# Substitutions at a nanobody interface with a bacterial thioesterase domain-containing protein

The target is a bacterial thioesterase domain-containing protein, and the sequence may represent just one domain. The site comprises helical segments, an adjoining strand and nearby loops.

Target sequence: MTLTPKERAARAAQAMWSPDRASQWLGMELAEVDEGAATLRLTVEPHHCNGHGMCHGGITFALADSAFAFACNSRNAATVAQQNNITYVAPAREGDTLTARAQERALNGRSGAYDVQVPTRPVP

Starting nanobody (VHH): QLQLVESGGGLVQAGGSMRLSCAASGSIILYKMGWHRQAPGKQRELVAAIFIDEPEYDDSVKGRFTISRDNTKNTVYLQMNSLKVEDTAVYYCARRHIFSPSGVYWGQGTQVTVSS

Folding the sequences together gives this model.
Amino acid sequence: MTLTPKERAARAAQAMWSPDRASQWLGMELAEVDEGAATLRLTVEPHHCNGHGMCHGGITFALADSAFAFACNSRNAATVAQQNNITYVAPAREGDTLTARAQERALNGRSGAYDVQVPTRPVP
Amino acid sequence: QLQLVESGGGLVQAGGSMRLSCAASGSIILYKMGWHRQAPGKQRELVAAIFIDEPEYDDSVKGRFTISRDNTKNTVYLQMNSLKVEDTAVYYCARRHIFSPSGVYWGQGTQVTVSS
């Protein structure tokens, strides 16, 4: 029985997630995965914040980087990134949920270009 | 609202078979889905669980029960064969997000009664 592309992506995500102590330690959640795509979330806690009460840019970058890694890994094949484009929209505060959406834009053999967006959209 | 709706329970004679269903209101693909049971006066215990296509079973039900899932219907099933009076319990569907620190989400349960 052959797994669907989405099931294959979920299996690959499980394998990457299990040893990913950094993503888990920061409190990330893998919300969506599909072939060439992944969505991770992080709810901002006090220890994520800089001295102005905003989510530290390094934390936002870590979330974006993890989203890219899961998207790249989703095909369960050795794929390396040739290019990453990451767009940060607005700073986030304690209690906000950051959502990083990584999506494959181009794939040439084992090389891919990915677009990663981290909108600060608190869910009402 | 996430919902887990169990069905298929009822009364069955020992040696008989029964199939339980648990329909989820949302996608189950990123979740470990399972069945637990609770007999009167006892603790809730794991019966079977499945992630994608990898099942696991309590030793007391191996060879008799089969867990399966249909991701297109967001539904998990428990096929129970060679039922024993000791299998009498309320059976609960459970959902655990394996990519999140969230806890377990429980269904309301369905009664299974095995008569001798």

All structures and changes in binding are computed, not measured. Numbering is sequential along each chain and follows no antibody scheme.

Initially, the binder's CDR1 and CDR2 loops lie mainly along the target helix carrying K6, E7, A10, R11 and Q14, while CDR3 spans that helix and the strand at target E29 and L30. Each design is made from, and compared with, the best so far, called the incumbent. Substitutions always refer to the binder.

## CDR2 and CDR3 across the helix and strand

For F51V+I52R+E54D+S100H, the predicted outcome is a large loss of affinity. No reliable pose emerges, so the new contacts are unknown. In the incumbent, binder F51 rests on target Q14, I52 on E7, A10 and R11, and S100 on E29, while E54 pairs with R11. Arginine beside target R11 could be repelled, but no single substitution can be blamed.

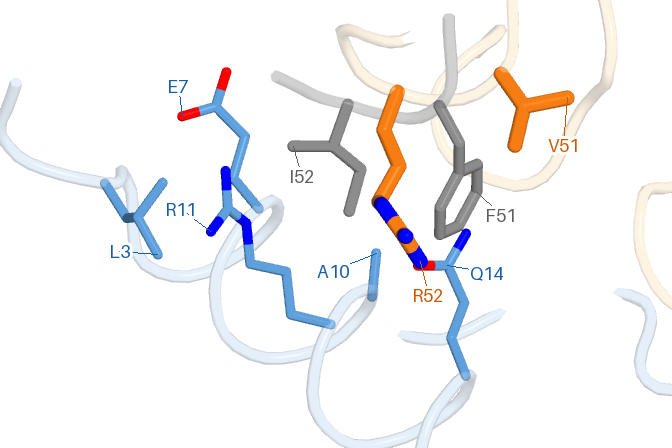
I52R and F51V near target E7, A10, R11 and Q14, with old side chains gray, new ones orange and target residues blue. Only one of the repeated predictions is pictured each time, with dashes for its possible hydrogen bonds; some don't hold up in repeat predictions, and the text doesn't count them.

Modeling suggests that with P101R the binder gains affinity. Proline only grazes target M28, whereas arginine lies against target G27 and forms a salt bridge with E45. Its length and charge probably engage loops that proline cannot reach. This design becomes the incumbent.

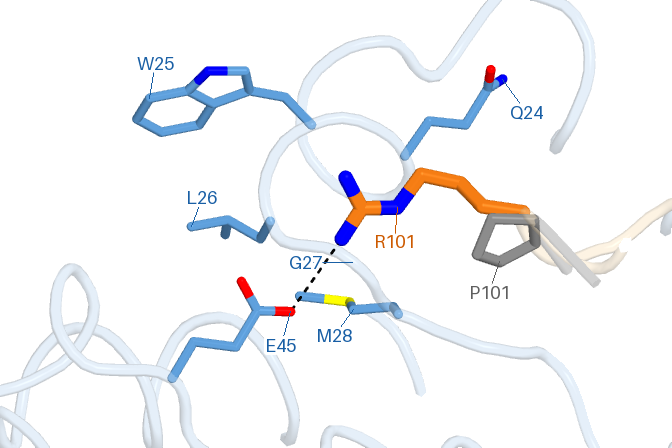
P101R near target G27, M28 and E45.

With E54P+I98W, the design likely ranks far below the incumbent, and it cannot be placed with confidence. Proline removes the carboxylate that pairs with target R11 and constrains the backbone. Tryptophan adds bulk where binder I98 touches target Q14 and hydrogen-bonds through its backbone to W17. Either could disrupt the fit.

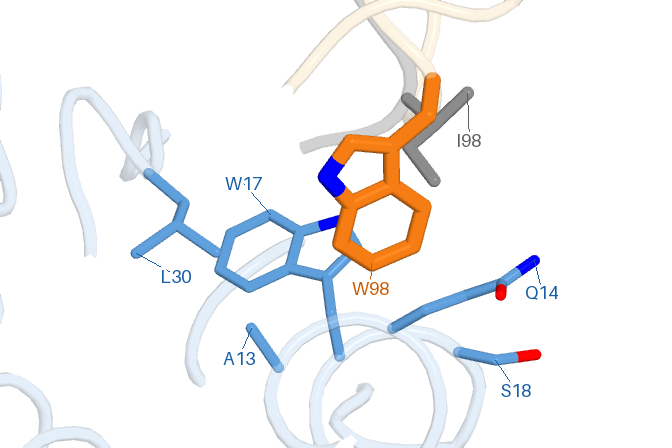
I98W near target A13, Q14 and W17.

For F51Q, the prediction is a loss of affinity. Glutamine still touches target Q14, but this position's backbone hydrogen bond to target R11 disappears. Binder L30, I52 and I98 also lose packing against target A10, E7 and Q14, respectively, suggesting that the aromatic ring helps seat all three loops.

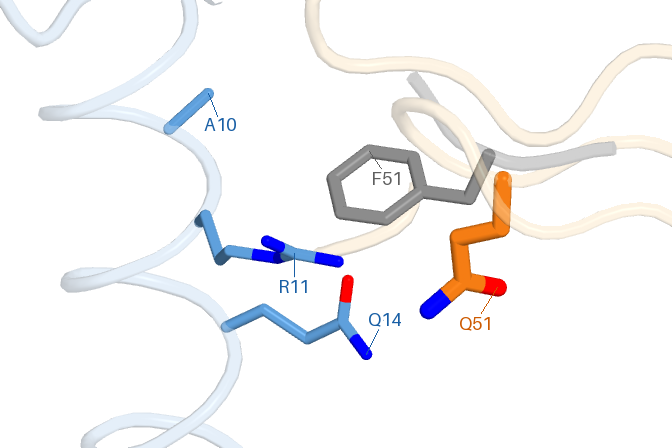
F51Q near target A10, R11 and Q14.

Modeling indicates that with F51L+D53E+F99L+S100G the binder loses much of its affinity. No dependable pose is available to explain why. Two aromatic rings are removed, including binder F99, which nestles among target A13, Q14, W17 and L30. The acid paired with target R11 also lengthens, and the serine side chain against E29 is gone.

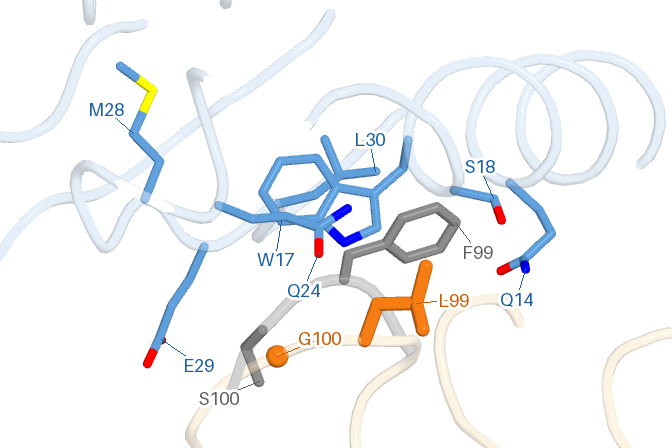
F99L and S100G near target Q14, W17, E29 and L30.

## CDR1 and CDR2 along the helix

With E54L, the design likely ranks alongside the incumbent, which is retained. Leucine keeps the packing against target R11 without the salt bridge. Binder I52 gains contact with target L3, while binder L30 leaves target A10 and F51 loses its backbone hydrogen bond to R11. The charge at position 54 appears dispensable, perhaps because packing compensates.

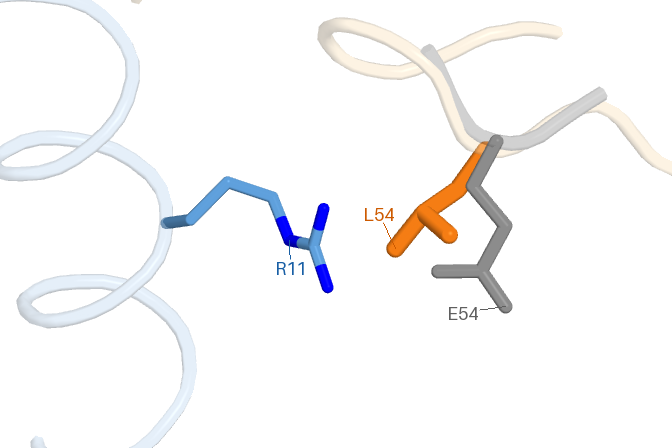
E54L beside target R11.

For I29L+E54L, the predicted outcome is a gain of affinity. In the incumbent, binder I29 touches only target K6, whereas leucine reaches K6, E7 and A10. Position 54 again keeps its packing on R11, and the same contacts are lost as with E54L alone. Since that substitution is neutral by itself, the gain probably comes from L29 fitting the helix better. Both are carried forward.

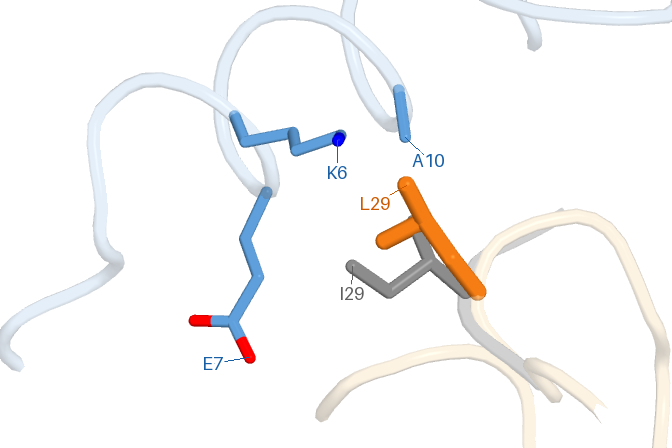
I29L near target K6, E7 and A10.

## The center of the interface

Modeling suggests that I98S+F99Y costs the binder a great deal of affinity. Serine keeps the backbone hydrogen bond to target W17 but loses packing on Q14. Tyrosine preserves the phenylalanine's contacts and adds a hydrogen bond to the backbone of target A10, while binder F51 loses contact with target R11. Burying polar groups may cost more than the new bond returns, though the two effects cannot be separated.

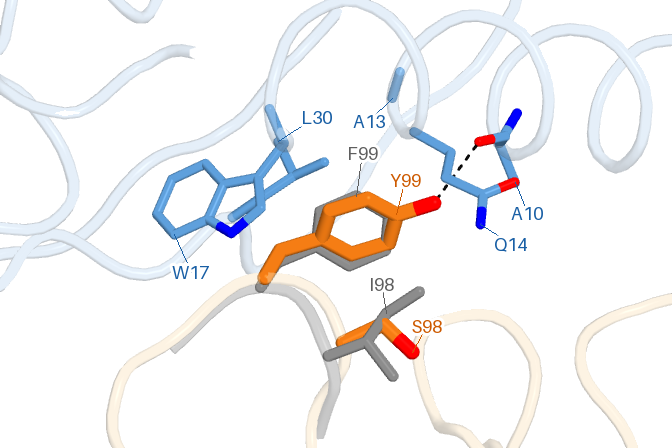
F99Y and I98S near target A10, A13, Q14, W17 and L30.

With F51L+I52R+H97F+R101P, the design likely falls far below the incumbent, and its placement is uncertain. The substitutions alter two residues lying against target R11, remove the histidine that hydrogen-bonds to the backbone of target L30, and give up the salt bridge to E45. Any of these could contribute.

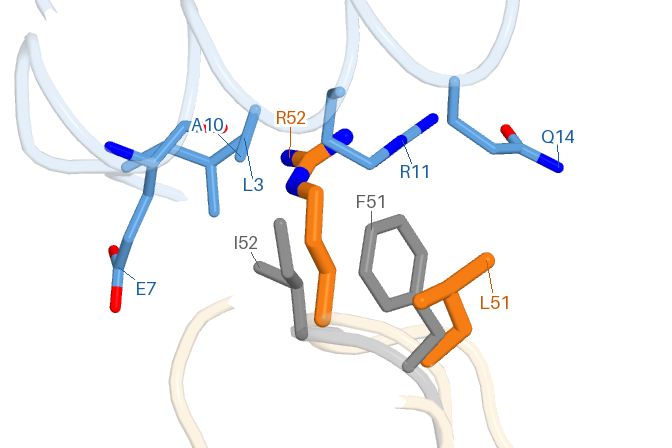
I52R and F51L, overlaid on the earlier design's pose, near target E7, A10, R11 and Q14.

For I52W+R101K, a large loss of affinity is predicted, with no trustworthy pose. Tryptophan may be too large for the space binder I52 occupies against target E7, A10 and R11. Lysine retains the positive charge at position 101 but offers fewer hydrogen-bond donors than arginine, so it may also matter.

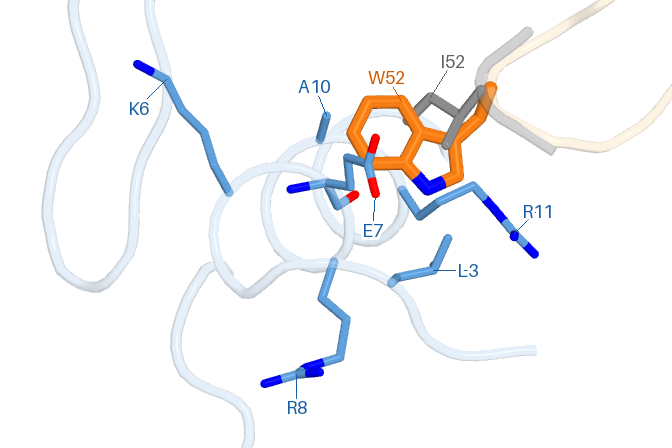
I52W, overlaid on the earlier design's pose, near target E7, A10 and R11.

Modeling indicates that with K32R+I52V+R96K+I98V the binder gains affinity. Binder positions 32 and 96 make no persistent target contact before or after. V52 keeps target E7 and R11 but no longer touches A10, and V98 keeps its backbone hydrogen bond to target W17 but leaves Q14. These contacts do not explain the gain. All four substitutions enter the incumbent.

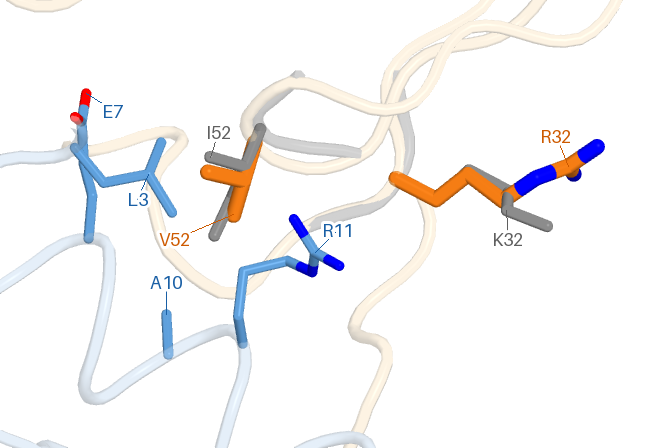
I52V and K32R, shown with target L3, E7, A10 and R11.

With L29Y+L54I+F99W+S100A, the design is expected to rank far below the incumbent. The model finds no convincing arrangement. Larger rings may crowd the helix where binder L29 meets target K6, E7 and A10, or overfill the space around binder F99. The side chains facing target R11 and E29 change too, leaving the cause open.

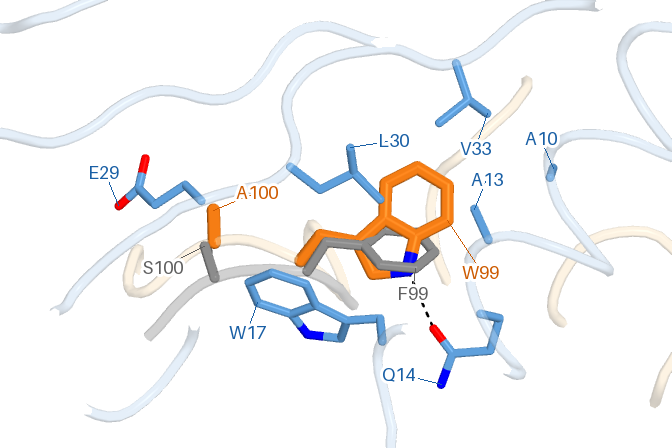
F99W and S100A near target A13, Q14, W17, E29 and L30.

## CDR3 and the target loop around G27

For F99L+R101H, the computed outcome is a large loss of affinity. In the current incumbent, binder R101 lies on target G27 and hydrogen-bonds to the backbones of Q24 and W25, in place of its earlier pairing with E45. Histidine loses these contacts and merely brushes M28. Leucine retains the partners of F99, though it offers less surface, and binder L30 regains target A10. The contacts point toward position 101 without clearing F99L.

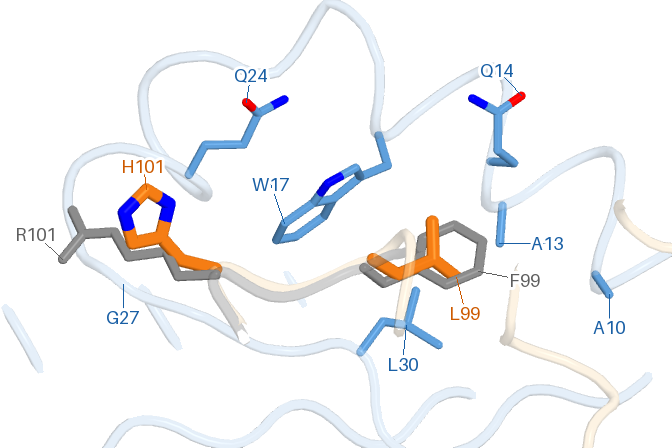
F99L and R101H near target Q14, W17, Q24, G27 and L30.

Modeling suggests that with R101L alone the binder loses affinity. Leucine only skims target Q24 and G27, and its side chain cannot donate hydrogen bonds to the backbones of Q24 and W25. This supports the inference that the position needs polar donors as well as reach.

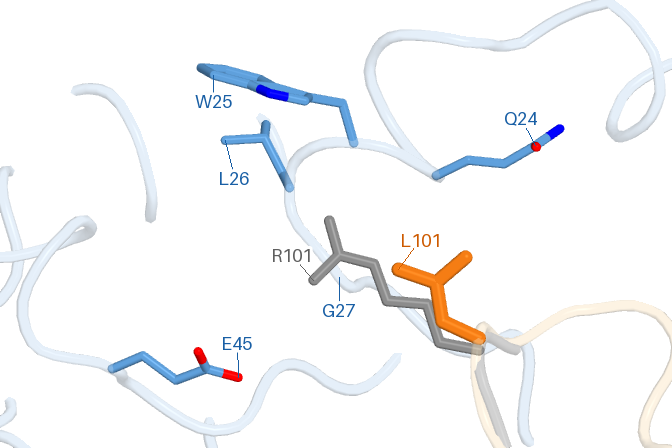
R101L near target Q24, W25 and G27.

## The flanks of the interface

With L30R+L54V, the design likely ranks far below the incumbent, and its pose is unresolved. Binder L30 lies against target A31 and E32 in the incumbent. Arginine might pair with E32, but it also brings positive charge near target K6. Valine may be too short to reach target R11 as binder L54 does.

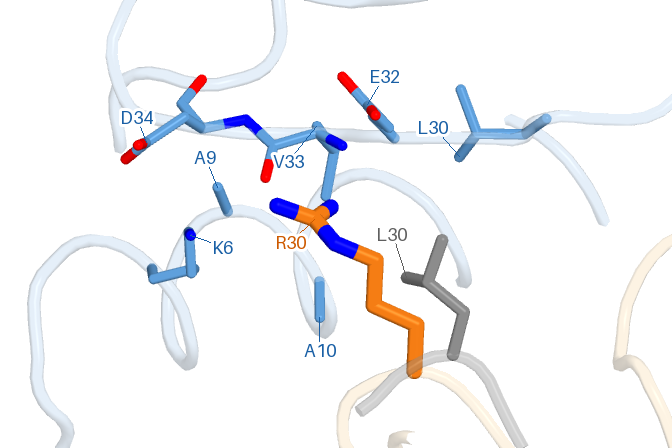
L30R, overlaid on the earlier design's pose, near target K6, A10 and E32.

For D53Y, the predicted outcome is a large loss of affinity. Tyrosine keeps contact with target L3 and adds packing and a hydrogen bond to E7, but forfeits the salt bridge with R11. Binder F51 and L54 also lose their packing on R11. The aspartate therefore appears to hold this target arginine where neighboring CDR2 residues can meet it.

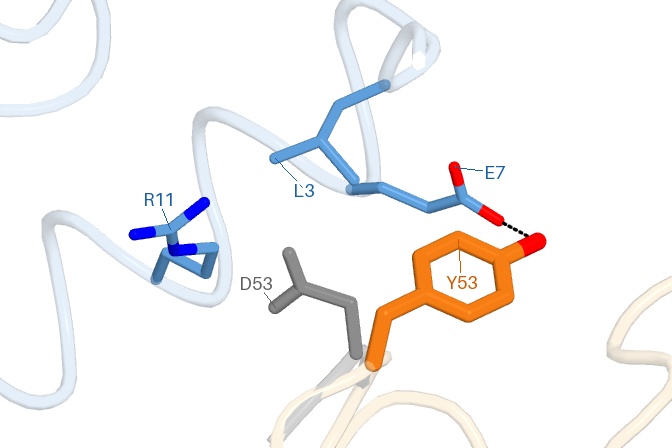
D53Y near target L3, E7 and R11.

Modeling indicates that with V52A+R101P affinity falls sharply. Alanine loses target E7 and scarcely reaches R11, while proline trades the contacts with target Q24, W25 and G27 for a glancing one with M28. Binder F51 and H97 also lose packing on target R11 and E29, respectively. Both flanks seem to loosen.

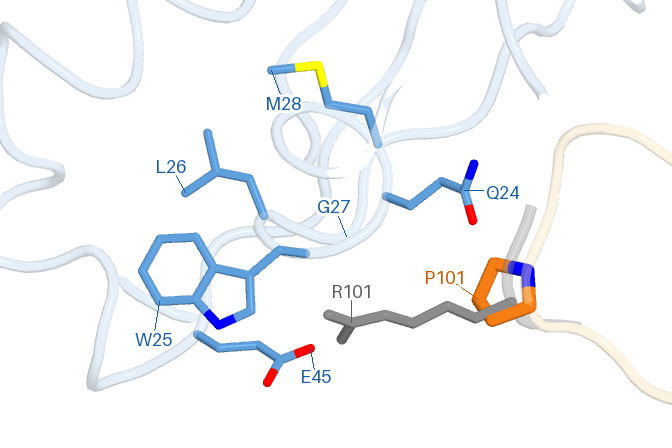
R101P near target Q24, W25, G27 and M28.

With L29W+F99L+S100N+R101T, the design likely sits far below the incumbent. Without a credible pose, the cause is uncertain. Tryptophan adds bulk against the target helix, leucine removes the ring beside target W17, asparagine alters the contact with E29, and threonine is probably too short to reach the backbones of Q24 and W25.

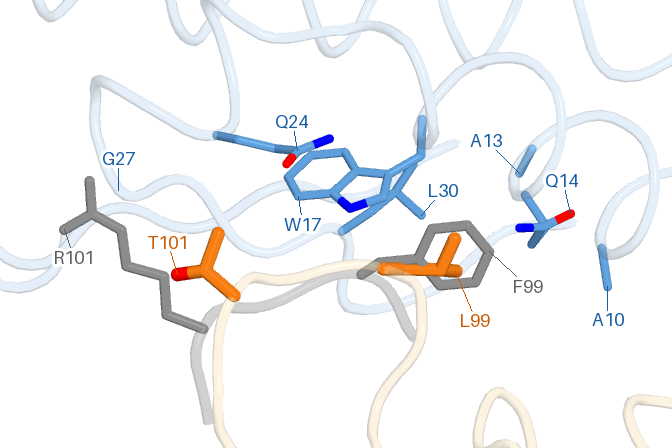
F99L and R101T near target Q14, W17, Q24, G27 and L30.

## The whole interface

The best design overall carries I29L+K32R+I52V+E54L+R96K+I98V+P101R. It is predicted to bind far better than the starting nanobody, and its interface is modeled with moderate confidence.

Final sequence: QLQLVESGGGLVQAGGSMRLSCAASGSILLYRMGWHRQAPGKQRELVAAIFVDLPEYDDSVKGRFTISRDNTKNTVYLQMNSLKVEDTAVYYCARKHVFSRSGVYWGQGTQVTVSS

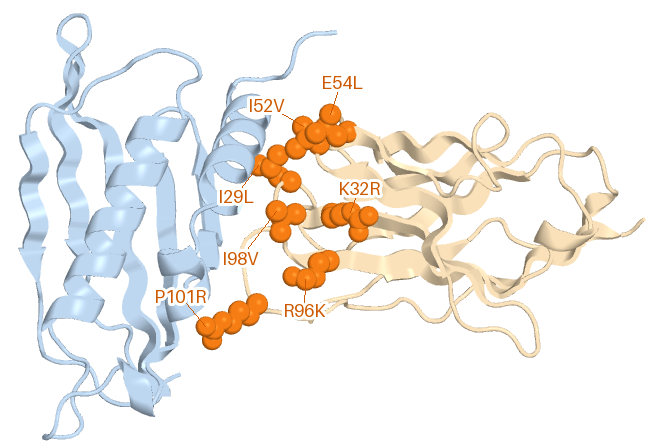
The final complex, with the target pale blue, the binder pale orange and side chains that differ from the start as orange spheres.

Along the target helix, the predictions favor moderately sized hydrophobic side chains: leucine at binder position 29 against target K6, E7 and A10, and valine or isoleucine at 52. Around target R11, they favor phenylalanine at 51 and a salt-bridging aspartate at 53, whereas 54 accepts glutamate or leucine. Binder framework residues R69 and N71 add a salt bridge and a hydrogen bond to target E7, although neither is varied.

Between helix and strand, the favored designs keep binder F99, which packs among target A13, Q14, W17 and L30 and pairs backbone to backbone with that leucine. Binder L30, H97 and S100 line the strand, and valine or isoleucine at 98 supplies a backbone hydrogen bond to target W17. At 101, the predictions favor arginine, whose long, hydrogen-bonding side chain reaches target E45 or the backbones of Q24 and W25.

The clearest substitutions to avoid are D53Y, F51Q and R101L, each predicted to weaken binding alone. Bulky aromatics at 29, 52 or 98, arginine at 30 or 52, and replacements for F99 also fare poorly, though only combinations test them. Overall, the predictions favor a close fit that preserves these anchors, and an added hydrogen bond does not by itself signal a better design.